Researcher: The target is a VapC9 PIN-like domain-containing protein from a Thermoplasmatota archaeon. The site is a mostly helical surface, with hydrophobic side chains among charged and polar ones.

The target sequence, possibly one domain of the protein, is: MASHRIWGNSNIIPVFLDTNAIFTIFEYSLNLESELTRLLGSFNIKIPVAVSQEIEIIRKRGKGKQKKLAKPALQFIKRYPIWDHPDYKNADDALLHEAGKVNAVVFTNDIDLRNRLKEKRIPRIFLRGKHQLVLEK

The starting design, a 63-residue minibinder, is: QPPLTDDQLYMIYILYDFIRDQKKAGNKEEYAFFLDKLKKFLKSDNERIRRIAKGVLELLEAD

The predicted pose of the binder on its target:
């Protein structure tokens, strides 16, 4: 009943993945779609173009763990459609504006982005511990 | 037994390809890093995922 009002009459919930969320999927070998089914029921994952561009930059010029994960992450996100949008200053701004525009849920583990999403009342998903996704509305 | 999720199978085969490439290139740090991620699937709640991960690891050792 409350979920219906947040996401209108549709039972299919758009989910945007942030860059750090995609890396987390590989870091902890998450059961992503099973966890999203548990939290949301019906959903479709979209990759904002700004996020795919950010991963490409990390692949080319990054270092450490994120650079190692960037190539497999780019391959993994080919499974999901790209969400096209206008240019923004950065991927975080794209996620905030686009999710608010289409009532999407944002999967991110970045505390700052989570707080910005909360302030704008945009639902967010994050990893608790190493295995469990949590939904905050 | 829960159904096999396509995303976990896709991750296993992505990891297999990258581990194999790092082994052939002699990139020991990268090989170990990705192998650790693949081995996490040995503890999957899904029996078929556990079997596939074990089979993929055996293929990597045979190379």
């Amino acid at each position: 009943m409350a979920s219906h009002r947040i996401w209108g009459n549709s039972n299919i919930i758009p989910v945007f993945l942030d860059t750090n969320a995609i890396f987390t999927i590989f870091e902890y070998s998450l059961n992503l779609e099973s966890e999203l089914t548990r939290l949301l029921g019906s959903f479709n994952i979209k990759i904002p173009v700004a996020v795919s561009q950010e991963i490409e930059i990390i692949r080319k010029r990054g270092k450490g763990k994120q650079k190692k994960l960037a190539k497999p992450a780019l391959q993994f996100i080919k499974r999901y459609p790209i969400w096209d949008h206008p240019d923004y200053k950065n991927a975080d701004d794209a996620l905030l504006h686009e999710a608010g525009k289409v009532n999407a849920v944002v999967f991110t583990n970045d505390i700052d982005l989570r707080n910005r999403l909360k302030e704008k009342r945009i639902p967010r998903i994050f990893l608790r511990g190493k295995h469990q996704l949590v939904l905050e509305k | 037994q829960p159904p096999l999720t396509d995303d976990q199978l896709y991750m296993i085969y992505i990891l297999y390809d990258f581990i194999r490439d790092q082994k052939k290139a002699g990139n020991k740090e990268e090989y170990a890093f990705f192998l650790d991620k693949l081995k996490k699937f040995l503890k999957s709640d899904n029996e078929r995922i556990r079997r596939i991960a074990k089979g993929v690891l055996e293929l990597l050792e045979a190379d």

Modeller: All structures and binding effects here are computed, not measured. Each mutant is built on and compared with the working design, the best so far.

Researcher: Take Q to E at position 8, F to Y at position 34 and R to S at position 48. Would swapping the starting design for this mutant improve our hit?

Modeller: No, it is a predicted setback, so the starting design stays. Binder E8, in helix 1, gains a hydrogen bond to target N31, and Y34, in helix 2, gains one to the backbone of target K68. Position 48, in helix 3, has no lasting contact either way, while binder D7 stops resting against target R79. The contacts do not single out a culprit.

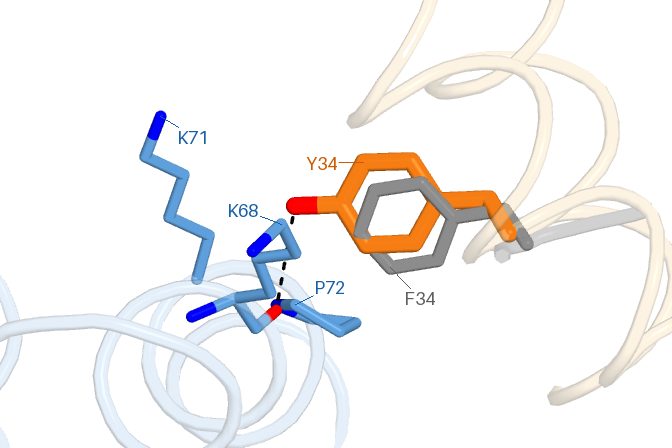
F to Y at position 34 beside target K68, K71 and P72, with the old side chain gray, the new one orange and target residues blue. Throughout, dashed lines are the polar contacts of just the one model drawn; the text goes by what most predictions agree on, which may be fewer bonds.

Researcher: Is binding enhanced by K to H at position 40?

Modeller: No, predicted binding is essentially unaltered, and lysine stays. In helix 2, it lies against target Y28 and S29, whereas histidine reaches only S29. Binder E29 also loses its packing against target K68. Those contacts seem to contribute little.

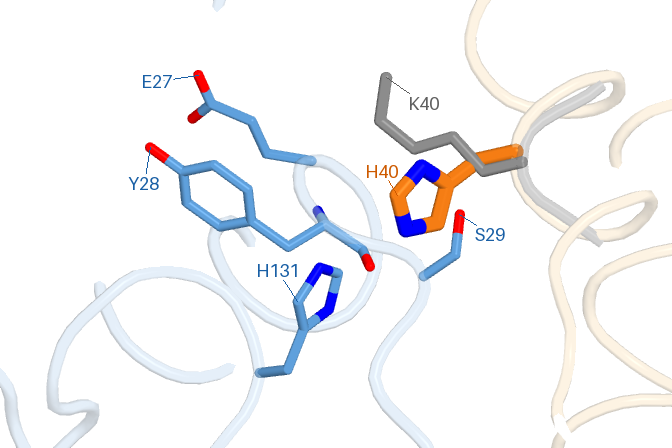
K to H at position 40, with target E27, Y28, S29 and H131.

Researcher: Is a mutant with I to A at position 14, E to I at position 30 and F to L at position 41 worth pursuing?

Modeller: No, it is predicted to bind far worse, with no reliable placement on the target. In the working design, I14 nestles against target F26, P72, Q75 and F76, E30 meets target K68, and F41 meets target S29. Alanine could leave a hydrophobic gap, and isoleucine removes a negative charge near a lysine, but the effects cannot be separated.

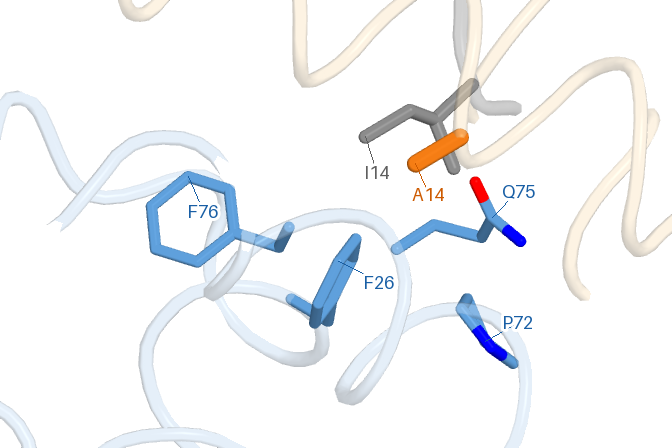
I to A at position 14, with target F26, P72, Q75 and F76.

Researcher: Would F to Y at position 34, alone, make a stronger or a weaker candidate?

Modeller: Stronger, the predictions suggest, and it becomes the working design. The ring still lies against target K68 and P72, while the added hydroxyl hydrogen-bonds to the K68 backbone, probably explaining the gain. The earlier setback therefore seems to involve one or both accompanying substitutions.

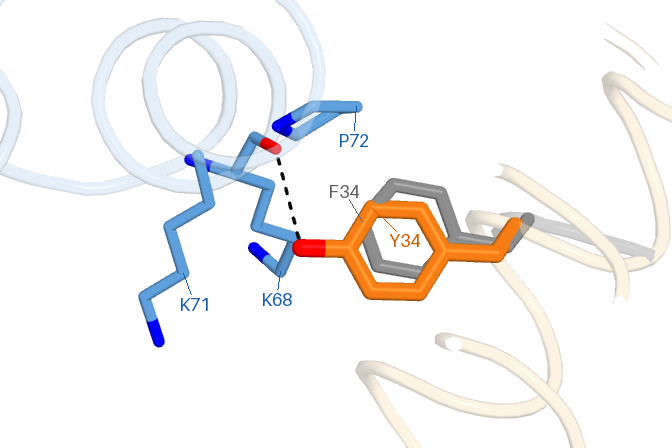
F to Y at position 34, with target K68, K71 and P72.

Researcher: Would adopting F to Q at position 33 improve our hit?

Modeller: No, it is a large predicted setback. This helix 2 phenylalanine covers target K65, K68 and L69, and the mutant has no trustworthy bound arrangement. Lysines have long hydrocarbon stems, which together with leucine probably suit an aromatic ring much better than a polar amide.

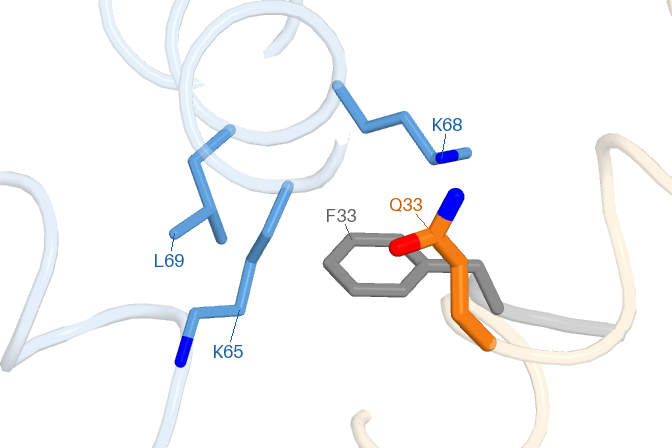
F to Q at position 33, overlaid on the earlier design's pose, with target K65, K68 and L69.

Researcher: Does K to L at position 37 enhance binding?

Modeller: Yes, predicted binding is enhanced, and leucine is carried forward. The helix 2 lysine makes a salt bridge with target E27 and a backbone hydrogen bond to target S29. Leucine only grazes target F26, E27, S29 and L69, and binder K40 loses contact with target Y28. The contacts don't explain the gain, though leucine may be easier to shield from water than a charged group.

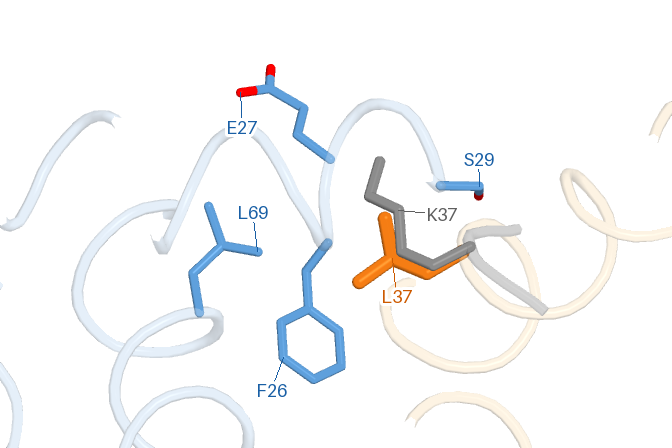
K to L at position 37, with target F26, E27, S29 and L69.

Researcher: Is D to Q at position 7 worth pursuing?

Modeller: Not for binding, which is predicted to be unchanged, so aspartate stays. In helix 1, it hydrogen-bonds to the backbone of target L32 and E33, but sits near E33's like charge. Glutamine removes that repulsion, keeps those bonds and adds one to the backbone of target L30. The tidier contacts bring no clear benefit.

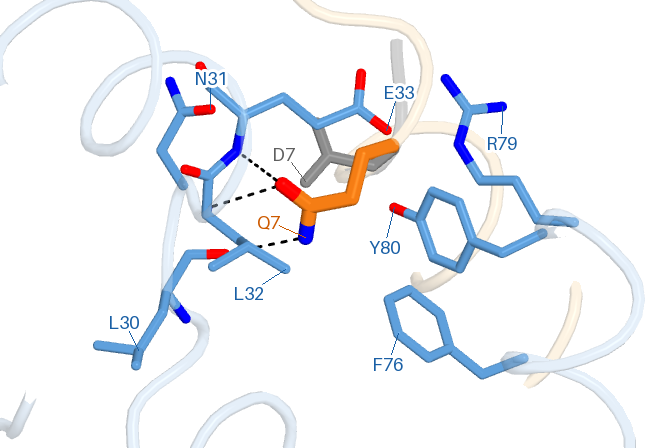
D to Q at position 7, with target L30, N31, L32, E33 and F76.

Researcher: Would M to V at position 11 give a stronger or a weaker candidate?

Modeller: Neither; it is modelled as equivalent, and methionine stays. From helix 1, methionine touches target I25, F26 and F76. The shorter valine keeps both phenylalanines but misses I25, and binder D7 loses contact with target F76. A smaller hydrophobic side chain apparently suffices.

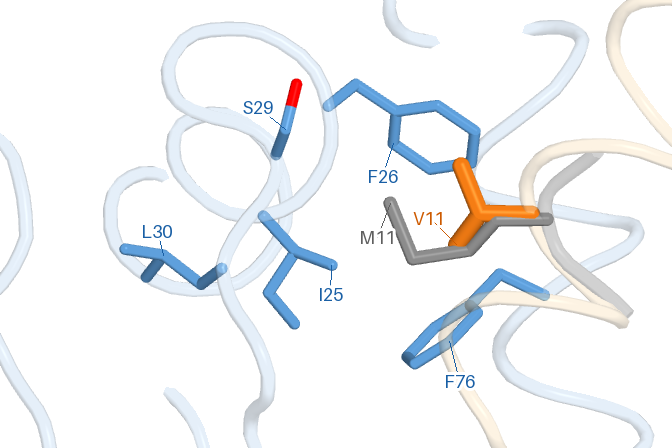
M to V at position 11, with target I25, F26 and F76.

Researcher: Would M to W at position 11, L to I at position 15 and F to Q at position 41 together improve on the working design?

Modeller: No, they are a large predicted setback. Binder W11 touches target F26 and S29, giving up I25 and F76. Binder I15 still meets target F26, and Q41 hydrogen-bonds to target S29 in place of the ring's packing. Tryptophan may be too bulky for this hydrophobic patch, but its effect is not isolated.

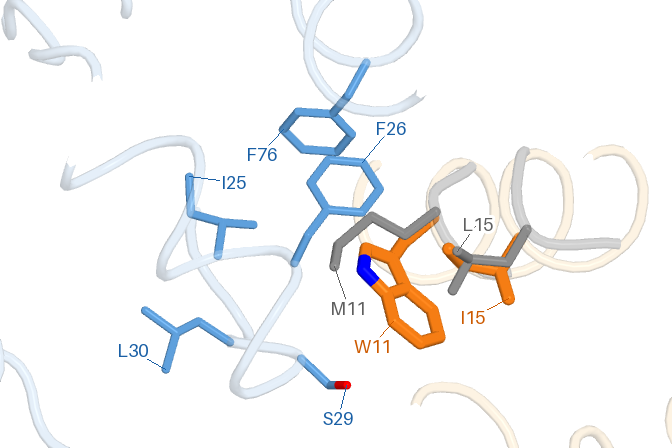
M to W at position 11 and L to I at position 15, with target I25, F26, S29 and F76.

Researcher: Is binding enhanced by L to E at position 15?

Modeller: No, predicted binding is greatly diminished, and no dependable complex emerges. This helix 1 leucine rests on target F26. Putting a carboxylate against that ring would probably strip it of water without offering a compensating partner.

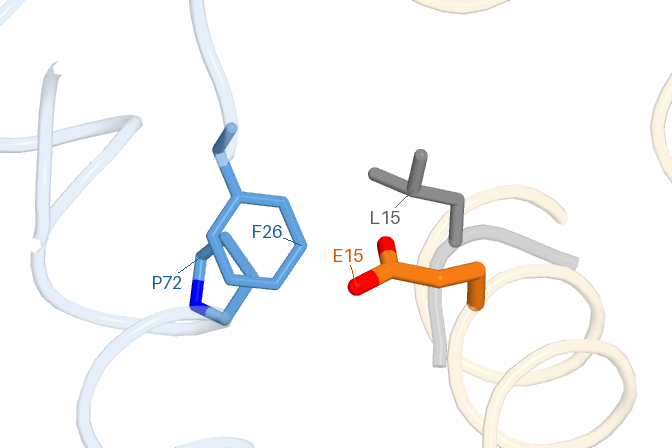
L to E at position 15, overlaid on the earlier design's pose, with target F26 and P72.

Researcher: Is it worth pursuing Q to E at position 8, M to L at position 11 and F to Q at position 41 together?

Modeller: Not for binding; the prediction is unchanged, as is the working design. Binder L11 preserves methionine's contacts with target I25, F26 and F76, and Q41 still touches target S29. Binder E8 loses glutamine's hydrogen bonds to target S29 and N31. Target F26 trades binder I14 for L37, and binder D45 reaches target H131. Gains and losses may cancel.

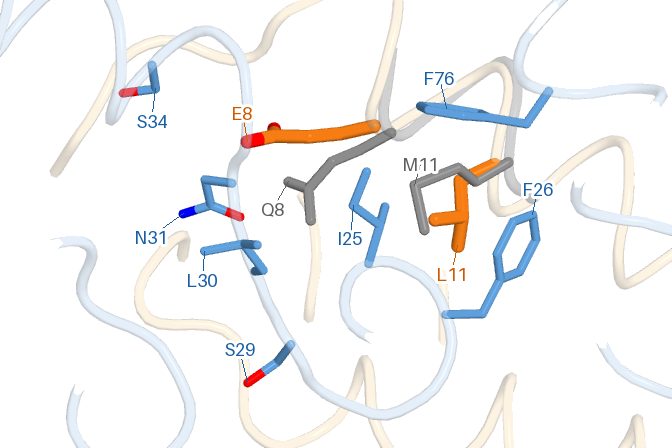
M to L at position 11 and Q to E at position 8, with target I25, F26, S29, N31 and F76.

Researcher: Would Q to R at position 8, I to F at position 14 and F to L at position 18 make a stronger or a weaker candidate?

Modeller: Much weaker, by prediction. All three lie in helix 1. Arginine loses the hydrogen bonds to target S29 and N31. Binder F14 keeps only target Q75, losing F26, P72 and F76, while binder L18 keeps target K71 and P72 but loses Q75. A poor fit at position 14 is plausible, though any of the three could contribute.

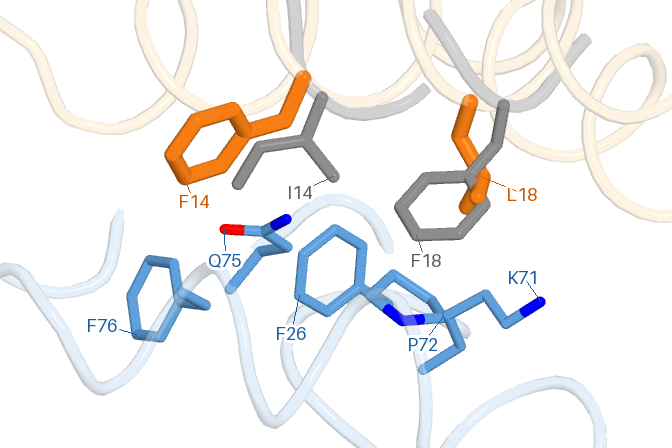
I to F at position 14 and F to L at position 18, with target F26, K71, P72, Q75 and F76.

Researcher: Would adopting D to G at position 7 improve our hit?

Modeller: No, it is a predicted setback. Glycine has a backbone hydrogen bond to target E33, but loses aspartate's bond to L32 and its packing against E33 and F76. Having a side chain here seems to matter, and glycine may also loosen the helix.

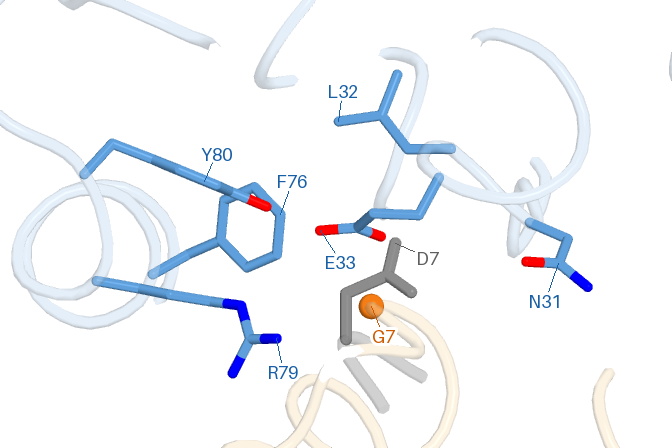
D to G at position 7, with target L32, E33 and F76.

Researcher: Does F to I at position 41 enhance binding?

Modeller: No, computed binding is diminished. The helix 2 ring lies against target S29, which isoleucine scarcely reaches. Binder D7 gains contact with target L32, a salt bridge with R79 and a hydrogen bond to Y80, yet these apparently fail to compensate. Reach may be what position 41 needs.

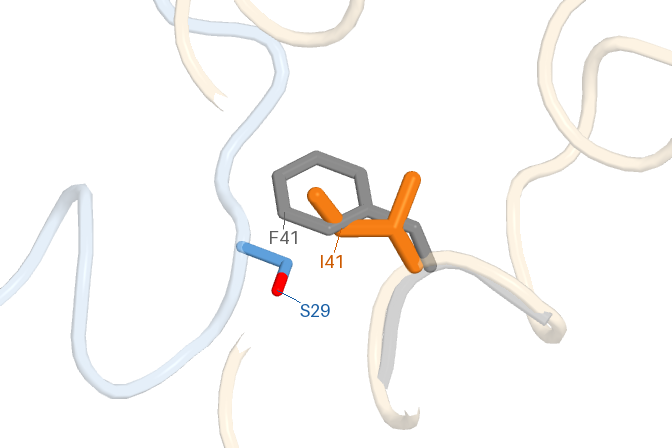
F to I at position 41, with target S29.

Researcher: Is a mutant with L to G at position 4, D to Q at position 7 and E to D at position 30 worth pursuing?

Modeller: Yes, it is predicted to bind better, and all three enter the working design. In the opening loop, leucine has no lasting contact, whereas glycine brushes target N31, E33 and S34, and neighbouring binder P3 now settles against target S34 and T37. Binder Q7 again adds a bond to the backbone of target L30, and binder Y10 gains packing against target Q75. Binder D30 keeps glutamate's contact with target K68 and adds a salt bridge. Since the position 7 substitution is neutral alone, the gain probably needs at least one of the others.

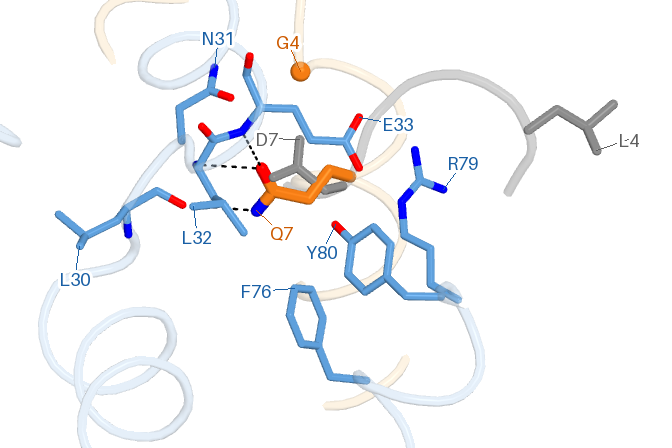
D to Q at position 7 and L to G at position 4, with target L30, N31, L32, E33 and F76.

Researcher: Would D to A at position 6 give a stronger or a weaker candidate?

Modeller: Neither; it is modelled as equivalent, so aspartate stays. Both residues at this helix 1 position only skim target R79, which probably explains the indifference.

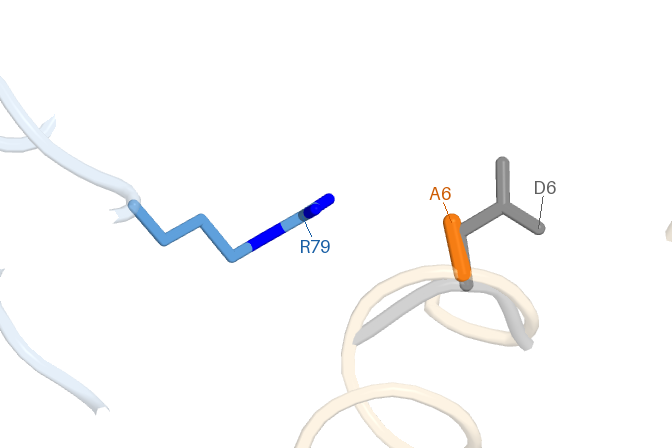
D to A at position 6, with target R79.

Researcher: Which design is best overall?

Modeller: The one combining L to G at position 4, D to Q at position 7, E to D at position 30, F to Y at position 34 and K to L at position 37. It is predicted to bind far better than the start, with a confidently modelled interface.

Its sequence is: QPPGTDQQLYMIYILYDFIRDQKKAGNKEDYAFYLDLLKKFLKSDNERIRRIAKGVLELLEAD

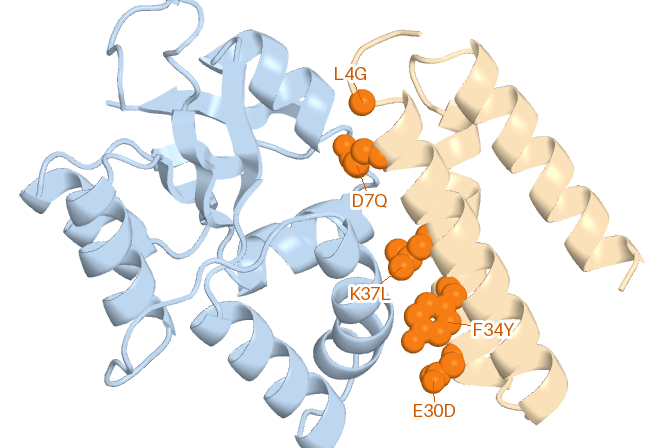
The whole final complex, with the target pale blue, the binder pale orange and side chains that differ from the start as orange spheres.

Researcher: What does this target want from a binder?

Modeller: The predictions favor a hydrophobic face on helix 1, with binder M11, I14, L15 and F18 covering the patch formed by target I25, F26, P72 and F76. Position 11 also accepts valine and, in one combination, leucine. Alongside, binder Q7 and Q8 supply hydrogen bonds to the target stretch from S29 to E33.

On helix 2, they favor phenylalanine at position 33, tyrosine at 34 to reach the backbone of target K68, and leucine over lysine at 37. Acidic binder residues 29 and 30 pair with that same K68, though their separate value is untested. Phenylalanine suits position 41, with glutamine tolerated in one combination.

They disfavor glutamate at binder position 15, glutamine at 33, glycine at 7 and isoleucine at 41. Tryptophan at 11 and alanine or phenylalanine at 14 are also suspect, although each appears only alongside other substitutions.